Scientist: Which surface of the Marinobacter DUF2384 domain-containing protein does this nanobody cover?

The target is: MSNEKPEHSDPGAIQGHIALKGFFGICSEWDCSEEEIRLLLGGVSKRTLDDYLKLPHLMLSPEMLERISYILGIYKSLRAMYPNDERASRRMRLSTSEPPFSGLSAIEFMTSGSIQHLKQTRRYFESKKVSA

The starting binder is: QVQLVESGGGLVQAGGTLKLSCAASGSIRNILEMAWYRQAPGKQRELVASILLFGALIYADSVKGRFTISKDNAENTLYLRMNSLKPEDTAVYYCKAEKFRLLTFTDYWGQGTQVTVSS

In silico complex, binder last:
């Protein structure tokens, strides 16, 4: 196993950096607060979030990459459904009666639970894209 | 479209202070980073300082403790206060904004402002 210092061109570090940039861009488009972002990442500390924002060559855990993957999938489904970014962003904050949200918005649901809530949210929007 | 207009450059004696401004206008939603870069004659453009989401800051090692980056969100204006200036700080200073849209990142640049530090 390679336990040497990661280099700039390390594929895992490059994937982590790219994934984080995309995630932050999506969260900015959704007008997420710092607290909401930390919760979407699994309740990371303010210091960890600061590191994620600043450091270009982070290796992310498989769980973290999975969380980001769900957010990317949700974003892609939303933008397929709503070409206008303001409408897509408003949809994420809209109180939704259908399961799994049961009266919460997608953002509220994703920030109130585990990684499974992200997965369920991705499934929901993926199904809505198909049935639209 | 993001428009960036720098000002505040000029000639200053070593040890002096300057404050640069960068006014941003246009379609300024979803800007993830604003930064100052500089380019001395015959050298590559280099990062000086940047502001990221939620006020996270980056400084080049060569300017830490001497330069302060800040942003006025109400005026959409980025600042660079440069203290204890050295001849090595002589360069054209550029403002940059990085905007996110549809999983794409676009860089916008100002025209630059000259800073000259005399010995």
């Amino acid at each position: 196993m390679s336990n040497e210092k990661p280099e700039h061109s390390d594929p895992g570090a490059i994937q982590g950096h790219i994934a984080l940039k995309g995630f932050f861009g999506i969260c900015s488009e959704w007008d997420c607060s710092e607290e909401e972002i930390r919760l979407l990442l699994g309740g990371v500390s303010k210091r960890t979030l600061d590191d994620y924002l600043k450091l270009p060559h982070l290796m992310l855990s498989p769980e973290m990459l999975e969380r980001i993957s769900y957010i990317l999938g949700i974003y892609k489904s939303l933008r397929a459904m709503y070409p206008n970014d303001e409408r897509a962003s408003r949809r994420m904050r809209l109180s939704t009666s259908e399961p799994p949200f049961s009266g919460l918005s997608a953002i509220e649901f994703m920030t109130s639970g585990s990684i499974q809530h992200l997965k369920q949210t991705r499934r929901y929007f993926e199904s809505k894209k198909v049935s639209a | 479209q993001v428009q960036l207009v720098e000002s505040g450059g000029g000639l200053v004696q070593a040890g002096g202070t300057l404050k640069l401004s960068c006014a941003a206008s246009g379609s300024i939603r979803n800007i993830l980073e604003m930064a100052w870069y500089r380019q001395a004659p015959g050298k590559q453009r280099e990062l000086v300082a940047s502001i990221l989401l939620f006020g996270a800051l980056i400084y080049a090692d060569s300017v830490k403790g001497r330069f302060t980056i800040s942003k006025d969100n109400a005026e959409n204006t980025l600042y660079l206060r440069m203290n204890s200036l050295k001849p090595e700080d002589t360069a054209v200073y550029y403002c940059k904004a990085e905007k996110f849209r549809l999983l794409t990142f676009t860089d916008y640049w100002g025209q630059g402002t000259q800073v000259t530090v005399s010995s």

Colleague: A mostly helical one, including target K21 to I37, L53, K54 and Y75 to D85. The structures and binding effects are all computed estimates that experiments would have to confirm.

Scientist: What does the replacement L103I do in the binder's CDR3?

Colleague: The leucine rests against target I26, Y75 and K76. With isoleucine, computed binding goes down sharply. It keeps only Y75, perhaps because branching near the backbone fits poorly here.

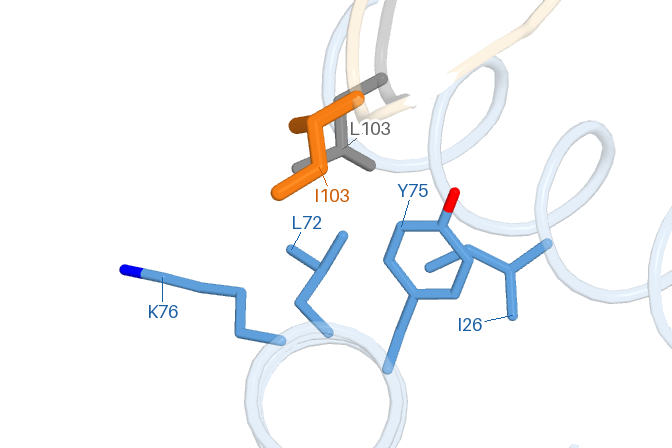
L103I with the old side chain in gray, the new in orange, and target I26, L72, Y75 and K76 in blue. In every panel, a dashed line is a polar contact in that particular model; the text goes by what most predictions agree on, which may be fewer bonds.

Scientist: And L103S, at that same leucine?

Colleague: It is expected to hurt. Serine only grazes target Y75 and R79, and is probably too small to reproduce leucine's packing.

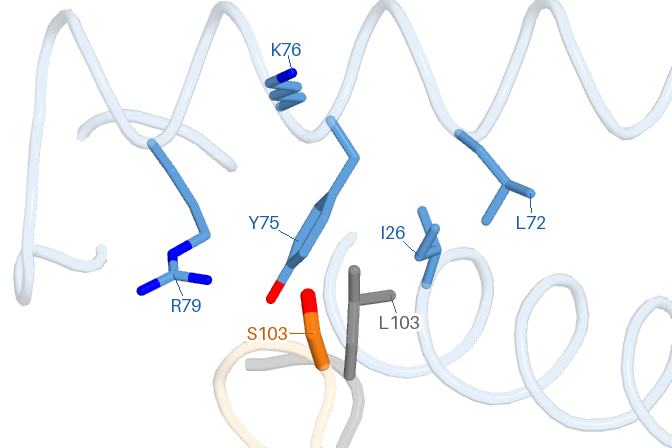
L103S beside target I26, Y75, K76 and R79.

Scientist: What about A56D, L57T, F100Q and L102T together?

Colleague: In CDR2, A56 touches target L53 and K54, and the L57 backbone hydrogen-bonds to K54. In CDR3, F100 covers target G25, I26 and Y75, while L102 meets target Y75 and R79. The design is predicted to be very damaging. No reliable binding arrangement emerges, so contacts cannot say which replacement is responsible.

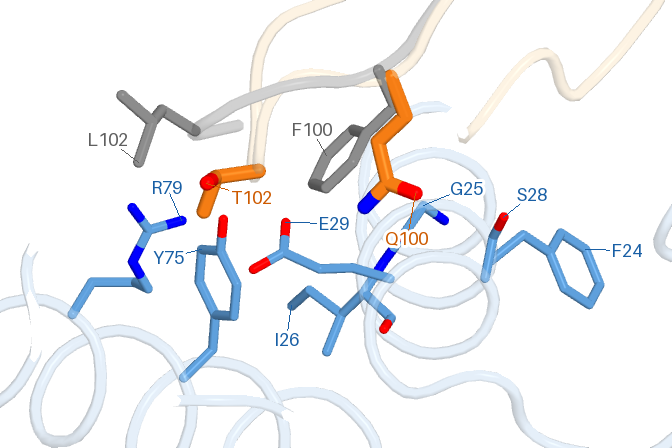
F100Q and L102T laid onto the earlier design's pose, near target G25, I26, Y75 and R79.

Scientist: Suppose L103W replaces the leucine lying against target I26, Y75 and K76.

Colleague: That is expected to reduce affinity. Tryptophan keeps Y75 but trades the others for target G22 and L72. Leucine's shape seems to matter more than hydrophobic bulk.

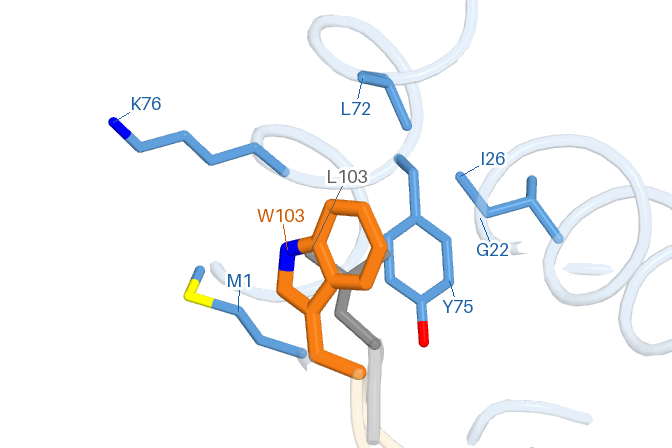
L103W among target G22, I26, L72, Y75 and K76.

Scientist: How does L53D fare in CDR2?

Colleague: Binder L53 sits against the target's F24 and its own L53. Aspartate is predicted to be very harmful. It scarcely reaches target L53, and neighboring contacts with target K54 disappear. This hydrophobic patch probably cannot compensate for stripping water from a charge.

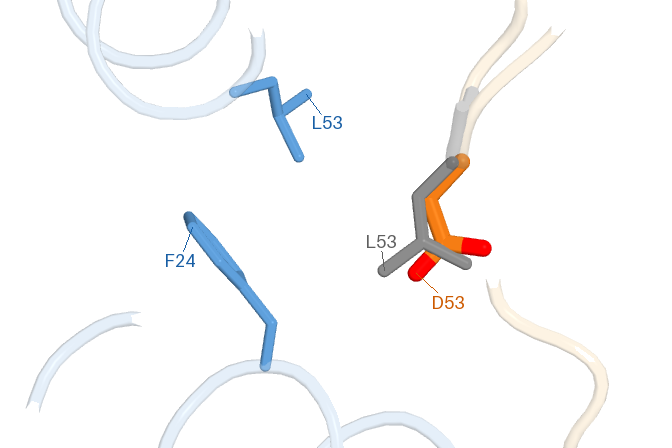
Binder L53D beside target F24 and L53.

Scientist: And R29P, L52V, E98Y and F105T combined?

Colleague: R29 in CDR1 bonds to the target E29 backbone and forms a salt bridge with target D85. Binder L52 touches target K54, while binder E98 pairs with target K21 and F105 leans on it. Computed binding goes down steeply, and the binder cannot be placed with confidence. Lost charge pairs could contribute, but no cause is isolated.

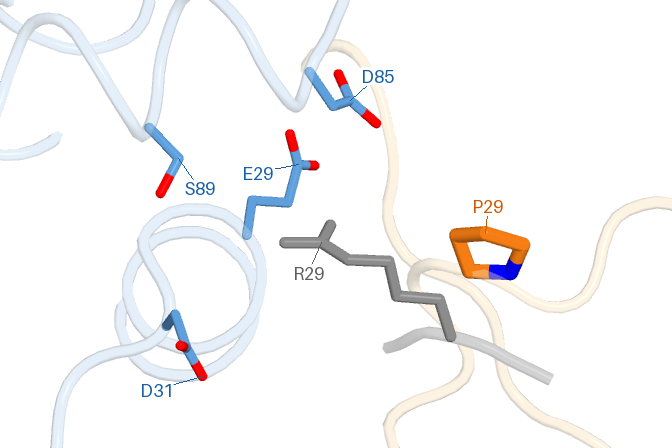
R29P with target E29, D31, D85 and S89.

Scientist: What happens with L32T in CDR1?

Colleague: The leucine lies against target G25. Threonine is predicted to be tolerated, with essentially no change, so the starting design remains the running best. It only brushes target G25 and S28, but binder N30 gains a hydrogen bond to target D85, and F105 reaches target G22 and G25, which may compensate.

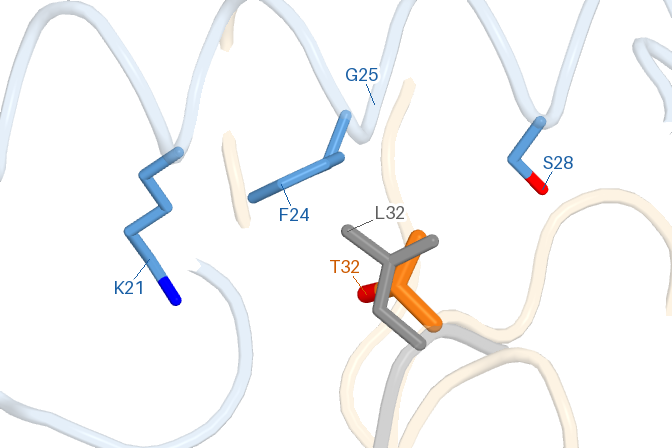
L32T near target K21, F24, G25 and S28.

Scientist: What about L53F, at the binder leucine touching target F24 and L53?

Colleague: Computed binding goes up, and this becomes the running best. The ring meets target C27, S28 and I37, while binder L32 and F54 pick up target F24. Some contacts elsewhere are lost, but the larger nonpolar side chain probably fills this patch better.

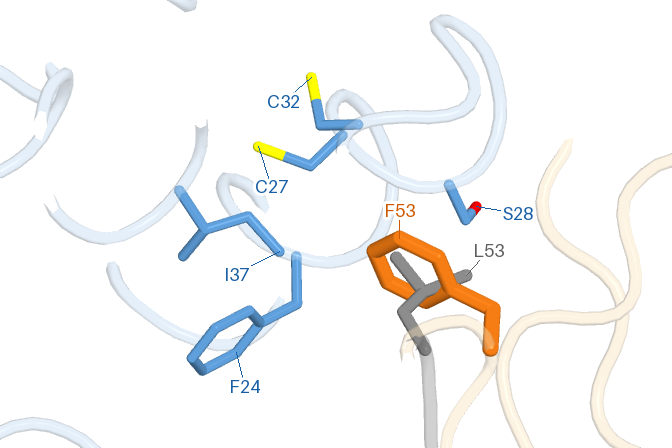
L53F, with the old binder laid onto the new pose, near target F24, C27, S28 and I37.

Scientist: On that background, what do N30G, F54T, A56L and I58V do?

Colleague: Beforehand, N30 skims target S28 and E29, and F54 covers target F24, E34, I37, L49 and L53. A56 grazes target L53, and I58 touches target K54. The combination is expected to enhance affinity and is carried forward. T54 retains only target L53, L56 settles against target D50 and L53, and V58 has no lasting contact. Beside G30, binder R29 gains contacts with target E29 and a salt bridge to D31. Glycine's flexibility or leucine's reach may help, though neither is tested alone.

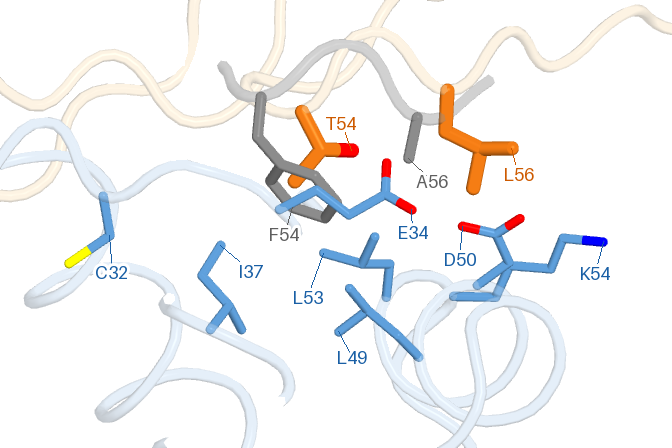
F54T and A56L with target E34, I37, L49, D50 and L53.

Scientist: How about S27K, I31S, E33V and F53Y?

Colleague: Binder S27 brushes target D85, the I31 backbone bonds to target S28, and E33 has no stable partner across the interface. F53 contacts target F24, C27, S28, I37 and L53. This design is expected to hurt considerably. Tyrosine hydrogen-bonds to the target C27 and C32 backbones but loses F24 and L53. The other new residues make no steady contact, and R29 loses target E29 and E86, so a disturbed CDR1 may outweigh the new bonds.

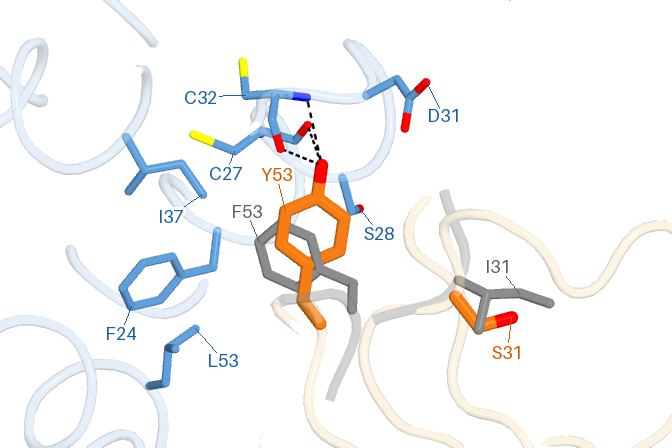
F53Y and I31S near target F24, C27, S28, C32 and I37.

Scientist: And L32W with L52Y?

Colleague: Binder L32 now touches target F24 and G25, and L52 touches target L53. The pair is predicted to be advantageous and joins the running best. W32 spans target F24, L53 and L55, whereas Y52 only skims target L53 and K54. Binder F105 also gains target G22 and G25. Tryptophan's broad ring plausibly suits the hydrophobic surface, but the credit belongs to the pair.

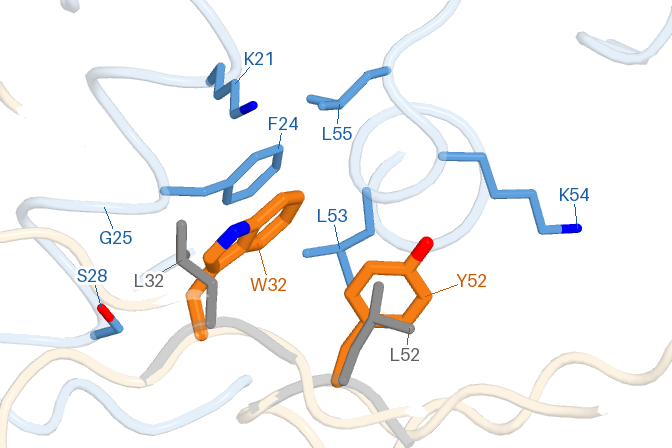
L32W and L52Y beside target F24, G25, L53, K54 and L55.

Scientist: What do R29Q and F53W do together?

Colleague: R29 now forms salt bridges with target D31 and E86 and hydrogen bonds with target E29 and S89. F53 nestles against target F24, C27, S28 and I37. The design is expected to reduce affinity greatly. W53 keeps those partners and adds target L53, which W32 loses, while Q29 holds nothing steadily. Losing arginine's network is a likely cause, though crowding between the tryptophans is also possible.

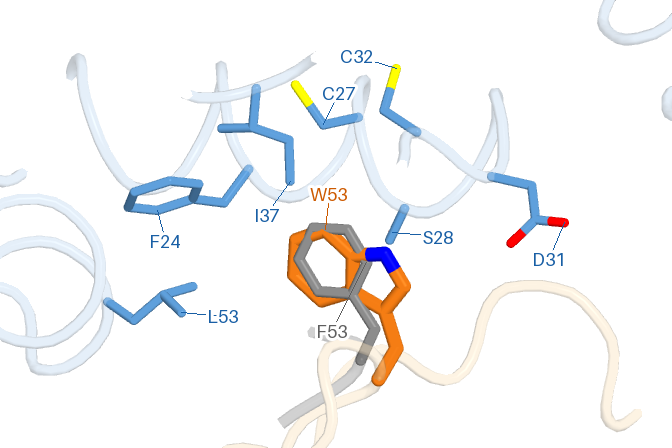
F53W among target F24, C27, S28, I37 and L53.

Scientist: What about F105E in CDR3?

Colleague: The ring lies over target K21, G22 and G25. Glutamate is predicted to be highly damaging. It finds no stable partner, even in K21. Glycines leave a helix's backbone exposed, which probably suits a flat ring better than a charge.

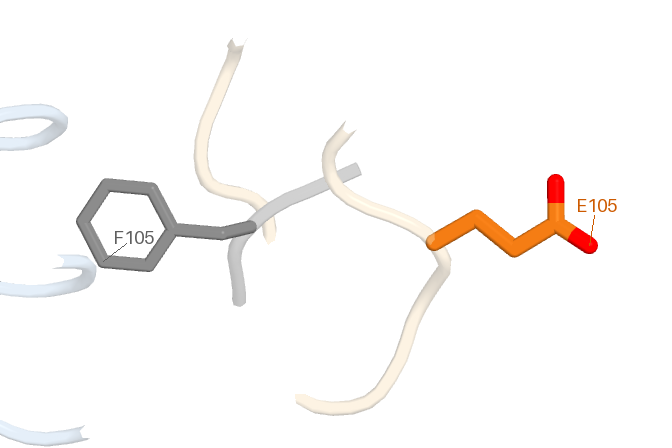
F105E, with the old binder laid onto the new pose.

Scientist: And I31T in CDR1?

Colleague: The isoleucine lightly touches target S28. Computed binding goes down a long way. Threonine has no lasting contact and other contacts are unchanged, so they do not explain the drop. Isoleucine might support the loop's shape.

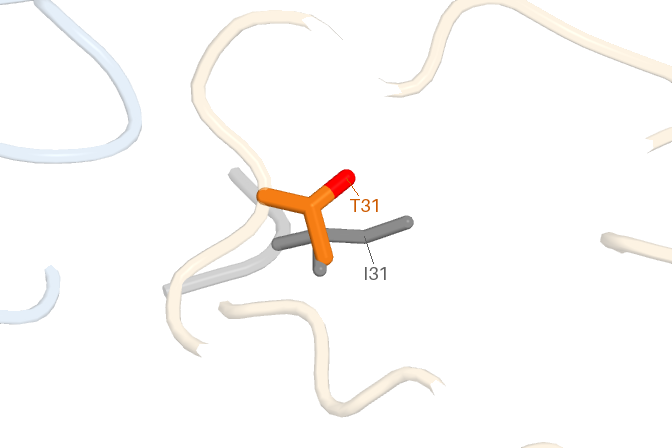
A close-up of binder I31T.

Scientist: What follows from R29N with I31R?

Colleague: R29 engages target E29, D31, D85, E86 and S89, while I31 grazes target S28. Together the replacements are predicted to be very harmful. N29 only brushes target E29, D31 and S89, and R31 hardly reaches S28. The relocated arginine apparently cannot restore the salt bridges.

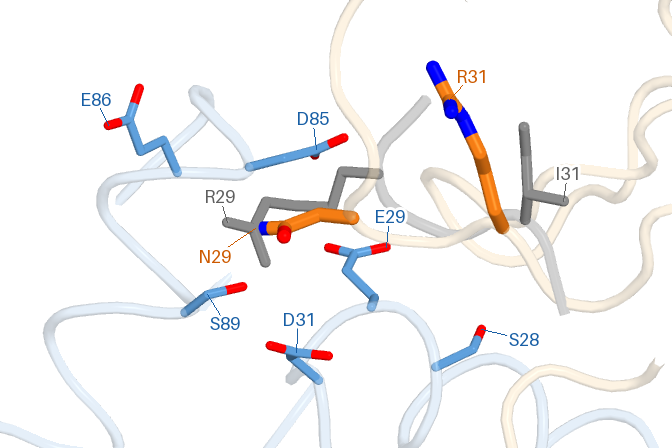
R29N and I31R near target S28, E29, D31, E86 and S89.

Scientist: Which design comes out best overall?

Colleague: The one carrying N30G, L32W, L52Y, L53F, F54T, A56L and I58V. Its computed binding goes up greatly from the start, and its interface is predicted with confidence.

Its sequence is: QVQLVESGGGLVQAGGTLKLSCAASGSIRGIWEMAWYRQAPGKQRELVASIYFTGLLVYADSVKGRFTISKDNAENTLYLRMNSLKPEDTAVYYCKAEKFRLLTFTDYWGQGTQVTVSS

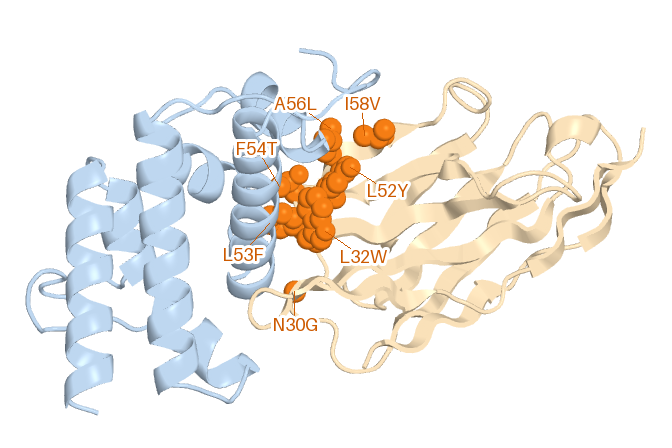
The whole final complex, with the target pale blue, the binder pale orange and the changed side chains as orange spheres.

Scientist: So what does this target want from a binder?

Colleague: The predictions favor hydrophobic coverage with charge pairs alongside. They place phenylalanine at binder position 53 against target F24, C27 and I37, with binder W32 and L56 extending the coverage, although those two arrive with other replacements. In CDR3, they favor the F105 ring over the target's glycines and leucine at 103 beside target Y75, ahead of isoleucine, serine or tryptophan. Binder R29 facing target D31 and E86, E98 facing target K21, and F100 on target I26 and Y75 look worth keeping, though none is changed alone. The predictions argue against acidic side chains at binder positions 53 and 105, and against replacing binder I31, however little it touches the target.